Client: The target is the metallothiol transferase FosB: MPERNPYMPTFTQGSIKASMIQHSNVETSDVPRSQQWYSRVFGAEWTEDGPRYLKLGNTELHLHVEANPQPHPTNHFAIEVEDWDAWLANLRNEGIDFAPGREPKLNDGGKLAGFLHDPDGNIIEVMYHAEWH

The starting minibinder is: RRYSLEEIEELFARNGEEAIKASPELYIEHYAQRADDEEHAERLARFISRLAARPSAKDEEEFRRAIREAWEAVQ

Backbone model:
Amino acid sequence: MPERNPYMPTFTQGSIKASMIQHSNVETSDVPRSQQWYSRVFGAEWTEDGPRYLKLGNTELHLHVEANPQPHPTNHFAIEVEDWDAWLANLRNEGIDFAPGREPKLNDGGKLAGFLHDPDGNIIEVMYHAEWH
Amino acid sequence: RRYSLEEIEELFARNGEEAIKASPELYIEHYAQRADDEEHAERLARFISRLAARPSAKDEEEFRRAIREAWEAVQ
Repeated sequence: MPERNPYMPTFTQGSIKASMIQHSNVETSDVPRSQQWYSRVFGAEWTEDGPRYLKLGNTELHLHVEANPQPHPTNHFAIEVEDWDAWLANLRNEGIDFAPGREPKLNDGGKLAGFLHDPDGNIIEVMYHAEWH
Repeated sequence: RRYSLEEIEELFARNGEEAIKASPELYIEHYAQRADDEEHAERLARFISRLAARPSAKDEEEFRRAIREAWEAVQ
């Protein structure tokens, strides 16, 4: 039997390996609107650090105040959802559409992926990997 | 929660003057739901209102001083 899962890194004292992406950062001109959107779409929660610092699954999302956000045309991050059908049903109940032409597709790795724009125009990829859940 | 001066300074400095001034009601709501009781929640609300009403600070050191002064004023 293998002693370790080959997909699990072995950490020793003095390792230089990163453990996770600690947070993603998005610009917004309207913190309440952005916070509510991420809460409604992904169940983001307020943290003790303030309304600009949301808990999003096992990581954080930080809302950077910018009066004139300039969303990047291609840079994005991806959010994994645990239950695609429940997530999609909620998205529809909230009246939120995928970005035009970016509806969910089976991607090259056999995973579901689609794209949203948040209220400030930031690109958000949503993914589902059945074997992870 | 019952926030100390040290906690208040770090939390409000981290959130930043621009965000607090743009939406002081959001900060009042956020912290009031975390306060141990009504008295502490009202103290936080007064603090945030006073902080948001001050002239803009020129740098972080001045803003941190403004936080401390506004907090002391509501004790």

Consultant: All the structures and outcomes here are model-based predictions, untested by experiment.

Client: Can the N15M+Q33N mutant out-bind the starting design?

Consultant: No, it is predicted to fall short. Binder Asn15, in helix 1, hydrogen-bonds to the backbone of target Asp49, makes a backbone hydrogen bond to target Arg52 and rests against target Tyr53. Binder Gln33, in helix 3, only grazes target Trp46. The mutant has no reliable modelled pose. Losing the Asn15 amide is a plausible cause, but the two substitutions cannot be separated. The starting design remains the current lead.

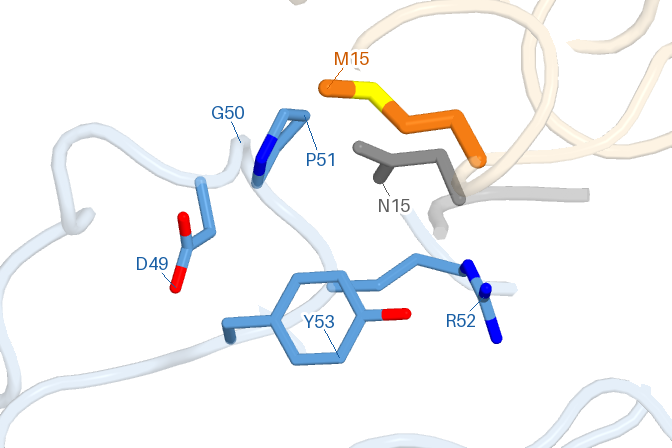
Binder substitution N15M beside target Asp49, Arg52 and Tyr53, with the old side chain gray, the new one orange and target residues blue. The close-ups each come from a single predicted structure, whose polar contacts are dashed; a bond that most other predictions lack is treated as absent in the text.

Client: Could N15L+R34L weaken the interaction with the target?

Consultant: Yes, it is expected to weaken it. Leucine is close to asparagine in size, but its side chain cannot hydrogen-bond to the target's Asp49 backbone. R34L also removes a positive charge from binder helix 3, where it brushes target Trp46, Thr47 and Glu48. Either loss could matter, and the mutant cannot be placed with confidence.

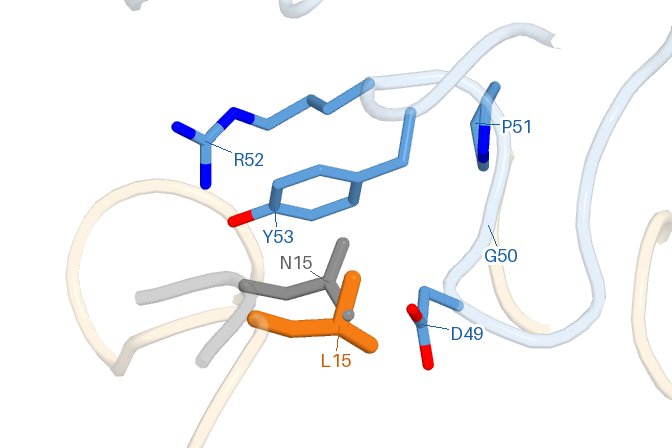
Binder substitution N15L near target Asp49, Arg52 and Tyr53.

Client: For binding to the target, is N15F+R34L an upgrade or a downgrade?

Consultant: A predicted downgrade. Binder Arg34 is lost again, and a bulky ring replaces the small amide of binder Asn15. No dependable pose emerges, but in this pairing an aromatic side chain seems no remedy for the missing hydrogen bond.

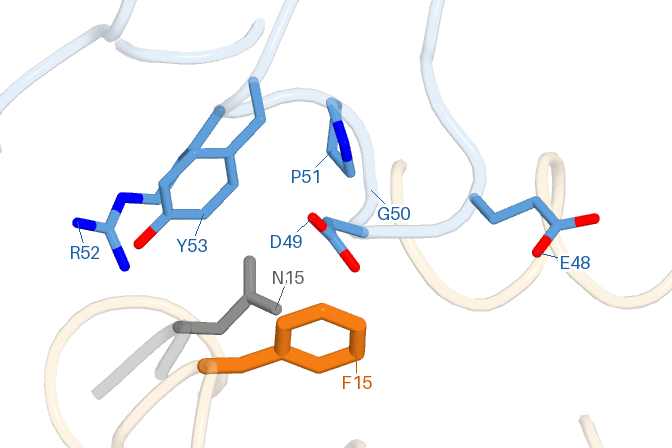
Binder substitution N15F with the target stretch from Glu48 to Tyr53.

Client: Will N15Q+H30F let the binder engage the target more strongly?

Consultant: No, about as strongly, by prediction. Binder Gln15 keeps an amide and reproduces the contacts of Asn15. In helix 3, binder His30 lies against target Trp46, Gly50 and Pro51 and hydrogen-bonds to the target's Thr47 backbone. Phe30 gives up that bond, keeps the packing and adds target Glu48. Elsewhere, binder Arg1 loses its salt bridge to target Glu48, and binder Leu11 leaves target Asp49. Gains and losses may cancel, and neither substitution is kept.

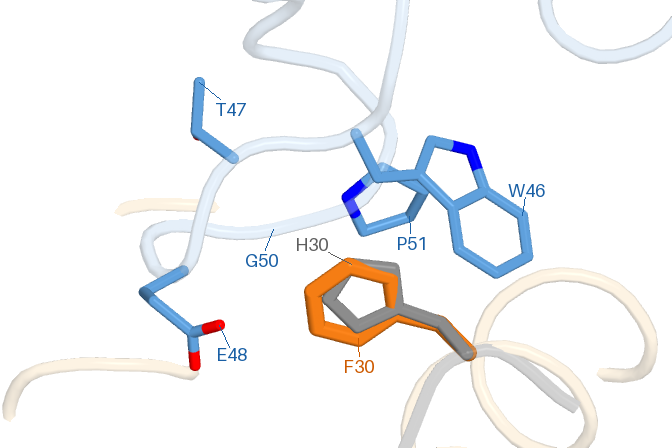
Binder substitution H30F among target Trp46, Thr47, Glu48, Gly50 and Pro51.

Client: Were the binder to carry N15E+A45S, how would it fare relative to the current lead?

Consultant: Likely worse, according to the predictions. Binder Ala45, in helix 4, has no lasting contact with the target, while N15E puts a negative charge near target Asp49. That makes N15E the likelier cause, though there is no trustworthy pose to confirm it.

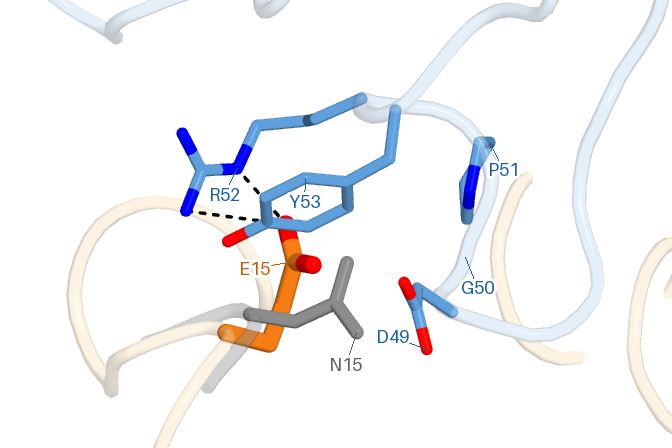
Binder substitution N15E beside target Asp49, Arg52 and Tyr53.

Client: Can E18G+A19I out-bind the current lead?

Consultant: No, its computed binding falls short. In binder helix 2, Glu18 leans on target Val65 and Ala19 on target Arg52. Glycine removes a side chain and tends to destabilize helices, while isoleucine adds branched bulk. With the mutant's placement uncertain, neither can be singled out.

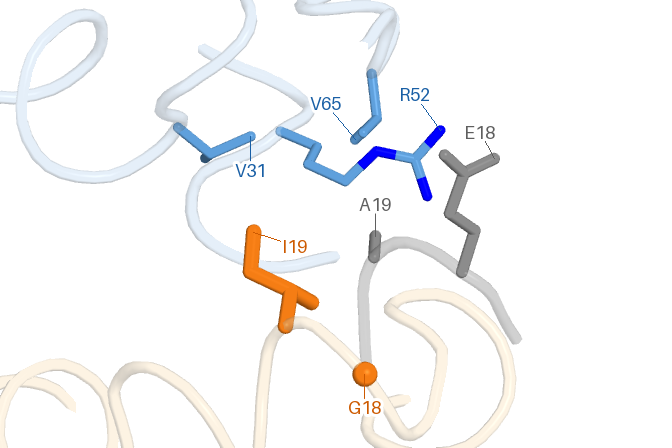
Binder substitutions E18G+A19I near target Val31, Arg52 and Val65.

Client: Could R1Y+Y27Q weaken the interaction?

Consultant: Yes, weaker binding is predicted. Arg1, at the binder's N-terminus, forms a salt bridge with target Glu48, and binder Tyr27, in helix 3, sits against target Pro51. Aromatic rings pair well with proline, so losing the ring could hurt, as could losing the charge. The new contacts cannot be modelled reliably.

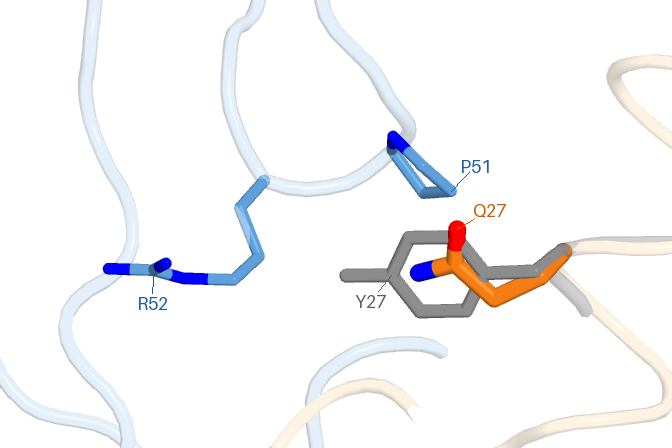
Binder substitution Y27Q, overlaid on the earlier design's pose, near target Pro51 and Arg52.

Client: Is H40Y an upgrade or a downgrade for binding?

Consultant: Neither; it is modelled as a sideways move. Binder position 40 lies in helix 4, and neither histidine nor tyrosine there holds a contact with the target, which fits the lack of change. The current lead stays.

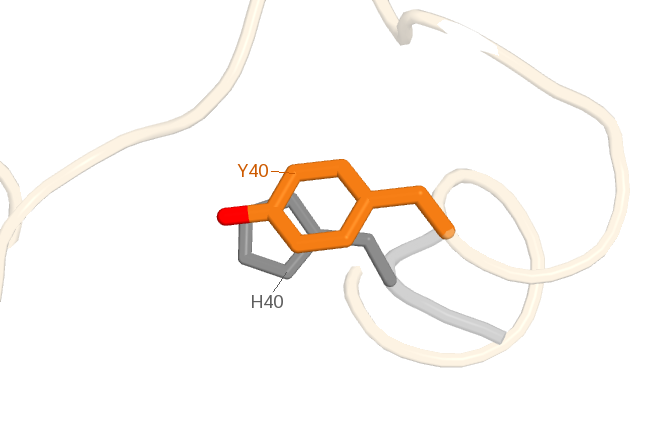
Binder substitution H40Y, with no target residue close enough to draw.

Client: Will N15E+H40F let the binder engage the target more strongly?

Consultant: No, less strongly, the predictions say, and without a convincing pose. Binder His40 is off the interface, whereas binder Asn15 bonds to the target's backbone, so suspicion again falls on the glutamate.

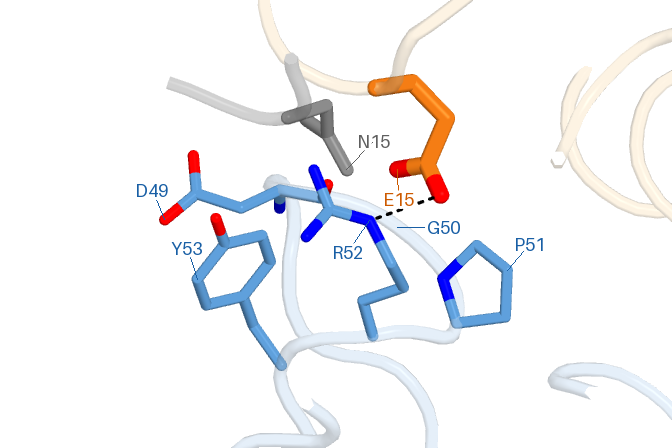
Binder substitution N15E with the target stretch from Asp49 to Tyr53.

Client: Were the binder to carry N15E alone, how would it fare?

Consultant: It is expected to fare worse than the current lead. This substitution is enough by itself to leave the pose uncertain. Glutamate is shaped like glutamine, which preserves the contacts here, but its carboxylate cannot donate a hydrogen bond to the target's Asp49 backbone and may be repelled by that residue's charge. Chemistry therefore seems to matter more than length.

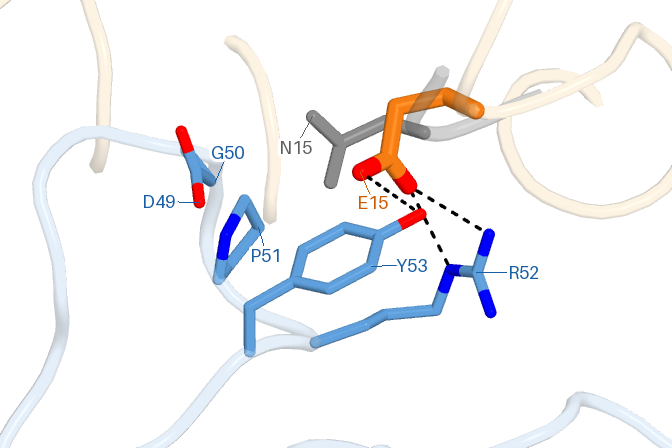
Binder substitution N15E near target Asp49, Gly50, Pro51, Arg52 and Tyr53.

Client: Can H30F+D36E out-bind the current lead?

Consultant: Yes, it can, by a large predicted margin, and it becomes the current lead. Binder Phe30 again trades the histidine's bond to target Thr47 for packing across target Trp46, Glu48, Gly50 and Pro51. A nonpolar ring plausibly suits this tryptophan and proline surface. Binder Leu26 also gains contact with target Gln35, and binder Arg34 forms a salt bridge with target Glu48.

Binder position 36, in a loop, has no stable target contact before or after. The contacts thus point toward Phe30, but it is not isolated here and gives only a tie alongside N15Q, so the credit belongs to the pair.

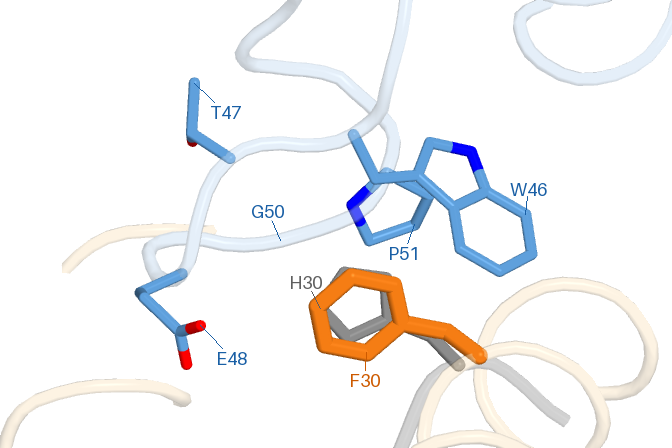
Binder substitution H30F beside target Trp46, Glu48, Gly50 and Pro51.

Client: Could adding P24V+H40Y weaken the interaction?

Consultant: Unlikely; it is predicted to strengthen it, and both substitutions join the current lead. Neither binder position contacts the target steadily, before or after, and binder Arg1 loses its salt bridge to target Glu48, so the contacts do not explain the gain. H40Y alone is neutral in the starting design, which hints that replacing Pro24 adjusts binder helix 3, but that is conjecture.

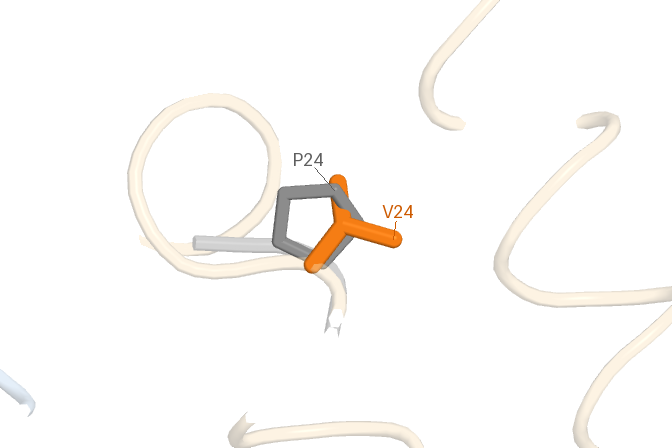
Binder substitution P24V, with no target residue near enough to show.

Client: Is R14W+A19I an upgrade or a downgrade?

Consultant: A large downgrade in predicted binding. Binder Arg14, in helix 1, forms a salt bridge with target Asp49, lies against it and target Tyr53, and makes backbone hydrogen bonds to target Arg52 and Tyr53. Trp14 retains only the Tyr53 interactions. Binder Ala19 now just skims target Arg52 and Val65; Ile19 presses on both and on target Val31, which binder Leu26 stops touching. The added packing apparently cannot replace the lost polar contacts, although Ile19 may itself be part of the problem.

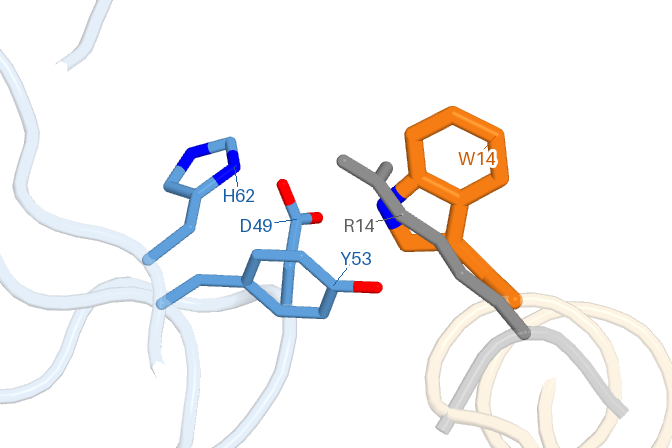
Binder substitution R14W near target Asp49, Tyr53 and His62.

Client: Will N15L+Q33R let the binder engage the target more strongly?

Consultant: No, far less strongly, as modelled. Leucine again removes the amide of binder Asn15. Binder Gln33 rests on target Trp46 in the current lead, and a longer, charged arginine could disturb that fit. No reliable pose is available to apportion the damage.

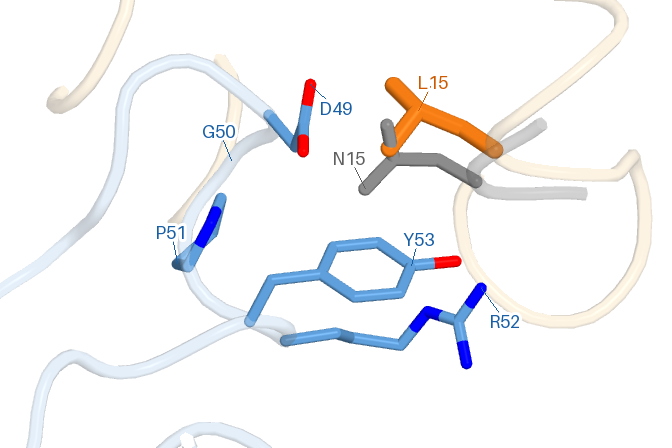
Binder substitution N15L beside target Asp49, Arg52 and Tyr53.

Client: Were the binder to carry S23Y+E29A, how would it fare?

Consultant: Far worse than the current lead, by prediction. Ser23, in a binder loop, nestles against target Pro32, and Glu29, in binder helix 3, lies along target Trp46. Tyrosine may be too large for the first site and alanine too short for the second, though the mutant's own contacts are uncertain.

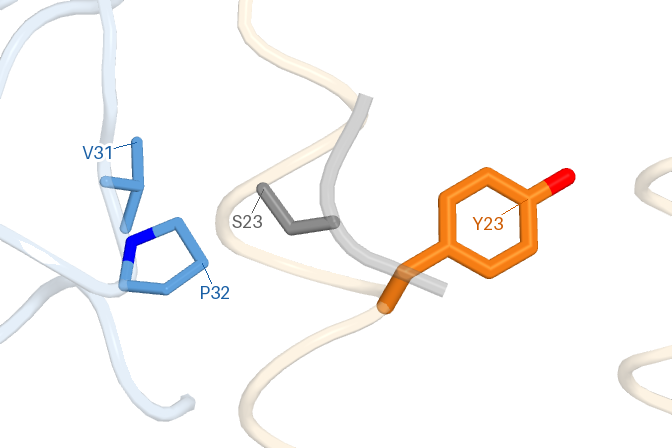
Binder substitution S23Y, overlaid on the earlier design's pose, near target Val31 and Pro32.

Client: Can N15A+S23Y out-bind the current lead?

Consultant: No, it is predicted to fall far short. Alanine cannot make the side-chain hydrogen bond from binder Asn15 to target Asp49, and tyrosine may again crowd target Pro32. Both S23Y mutants lack a credible pose, but each also changes another interface residue, so the tyrosine's share is unknown.

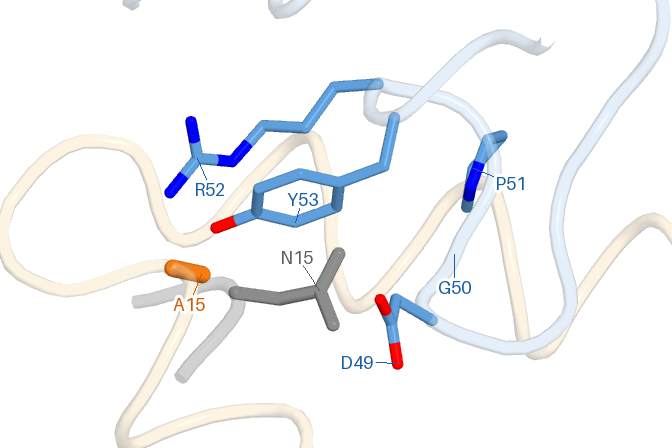
Binder substitution N15A, overlaid on the earlier design's pose, near target Asp49, Arg52 and Tyr53.

Client: Could N15S weaken the interaction?

Consultant: Yes, it is expected to weaken it. Binder Ser15 keeps the backbone hydrogen bond to target Arg52 but loses the bond to target Asp49 and the contact with target Tyr53. Binder Leu26 also slips off target Gln35. Serine is polar but probably too short to reach what the amide reaches.

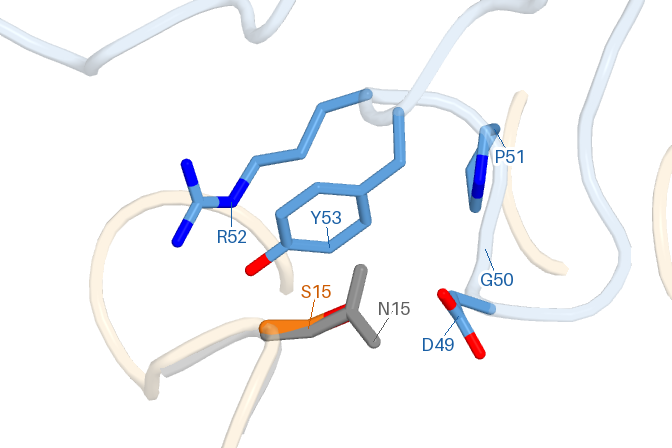
Binder substitution N15S beside target Asp49, Arg52 and Tyr53.

Client: For binding to the target, is A19D an upgrade or a downgrade?

Consultant: A predicted upgrade, and it joins the current lead. Where binder Ala19 hardly reaches target Arg52 and Val65, Asp19 fits against both and against target His64. It forms a salt bridge with Arg52 and hydrogen-bonds to His64 and the Val65 backbone. Binder Ala22 also gains contact with target Val65, while binder Leu26 loses target Val31. A positive charge and hydrogen-bond donors plausibly make this a good site for a carboxylate, whereas isoleucine offers only packing.

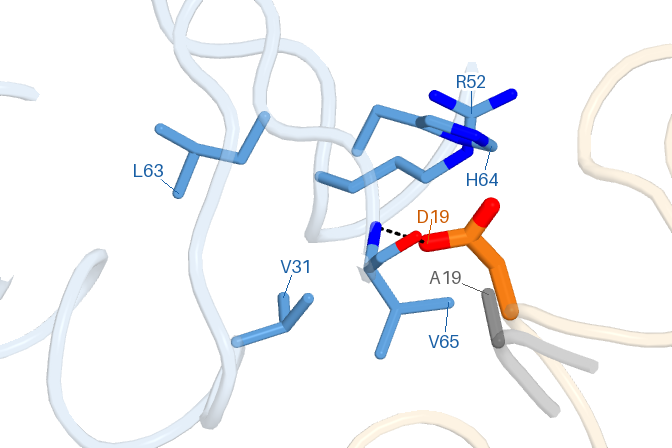
Binder substitution A19D among target Arg52, His64 and Val65.

Client: Will F30I+Q33H let the binder engage the target more strongly?

Consultant: No, it is computed to bind far less strongly. Binder Phe30 and Gln33 both lie on target Trp46, and Phe30 also covers target Glu48, Gly50 and Pro51. Branched isoleucine may be unable to replace that flat ring, but His33 could contribute too, and no dependable pose settles it.

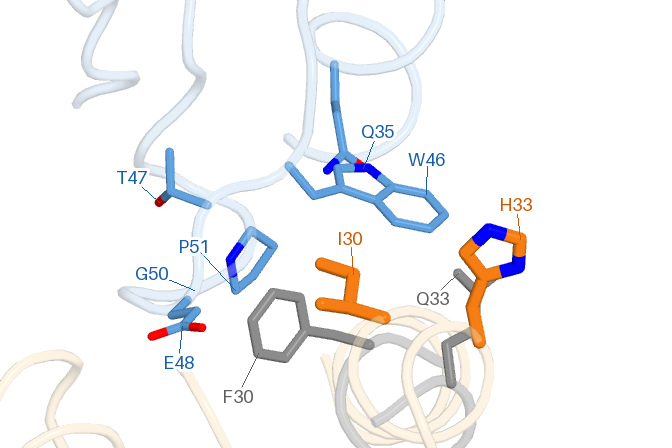
Binder substitutions F30I+Q33H near target Trp46, Glu48, Gly50 and Pro51.

Client: Which design comes out best overall?

Consultant: The one carrying A19D+P24V+H30F+D36E+H40Y, which has a confidently modelled interface and is predicted to bind far better than the start.

Its sequence is: RRYSLEEIEELFARNGEEDIKASVELYIEFYAQRAEDEEYAERLARFISRLAARPSAKDEEEFRRAIREAWEAVQ

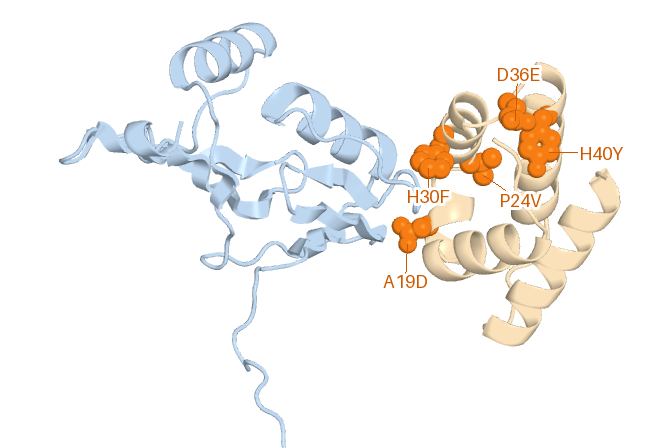
The whole final complex, with the target pale blue, the binder pale orange and side chains that differ from the start as orange spheres.

Client: So what does this target want from a binder?

Consultant: The predictions favor polar contacts from binder helices 1 and 2 and packing from helix 3, centered on the target stretch from Trp46 to Tyr53. On the polar side, they favor binder Arg14 opposite target Asp49, an amide at binder position 15 to bond with that residue's backbone, and binder Asp19 facing target Arg52, His64 and Val65.

For packing, they favor binder Phe30 against target Trp46 and Pro51, supported by binder Leu26 and Tyr27 on the proline and binder Glu29 and Gln33 on the tryptophan. Binder Arg34 pairs with target Glu48, while the salt bridge from binder Arg1 appears dispensable. Binder Val24, Glu36 and Tyr40 come with predicted gains but have no direct role at the interface.

The predictions argue most directly against glutamate or serine at binder position 15. With less certainty, because the substitutions come in pairs, they also disfavor nonpolar residues there, isoleucine at 19, bulk at 23, and giving up the charge at 14 or the rings at 27 and 30.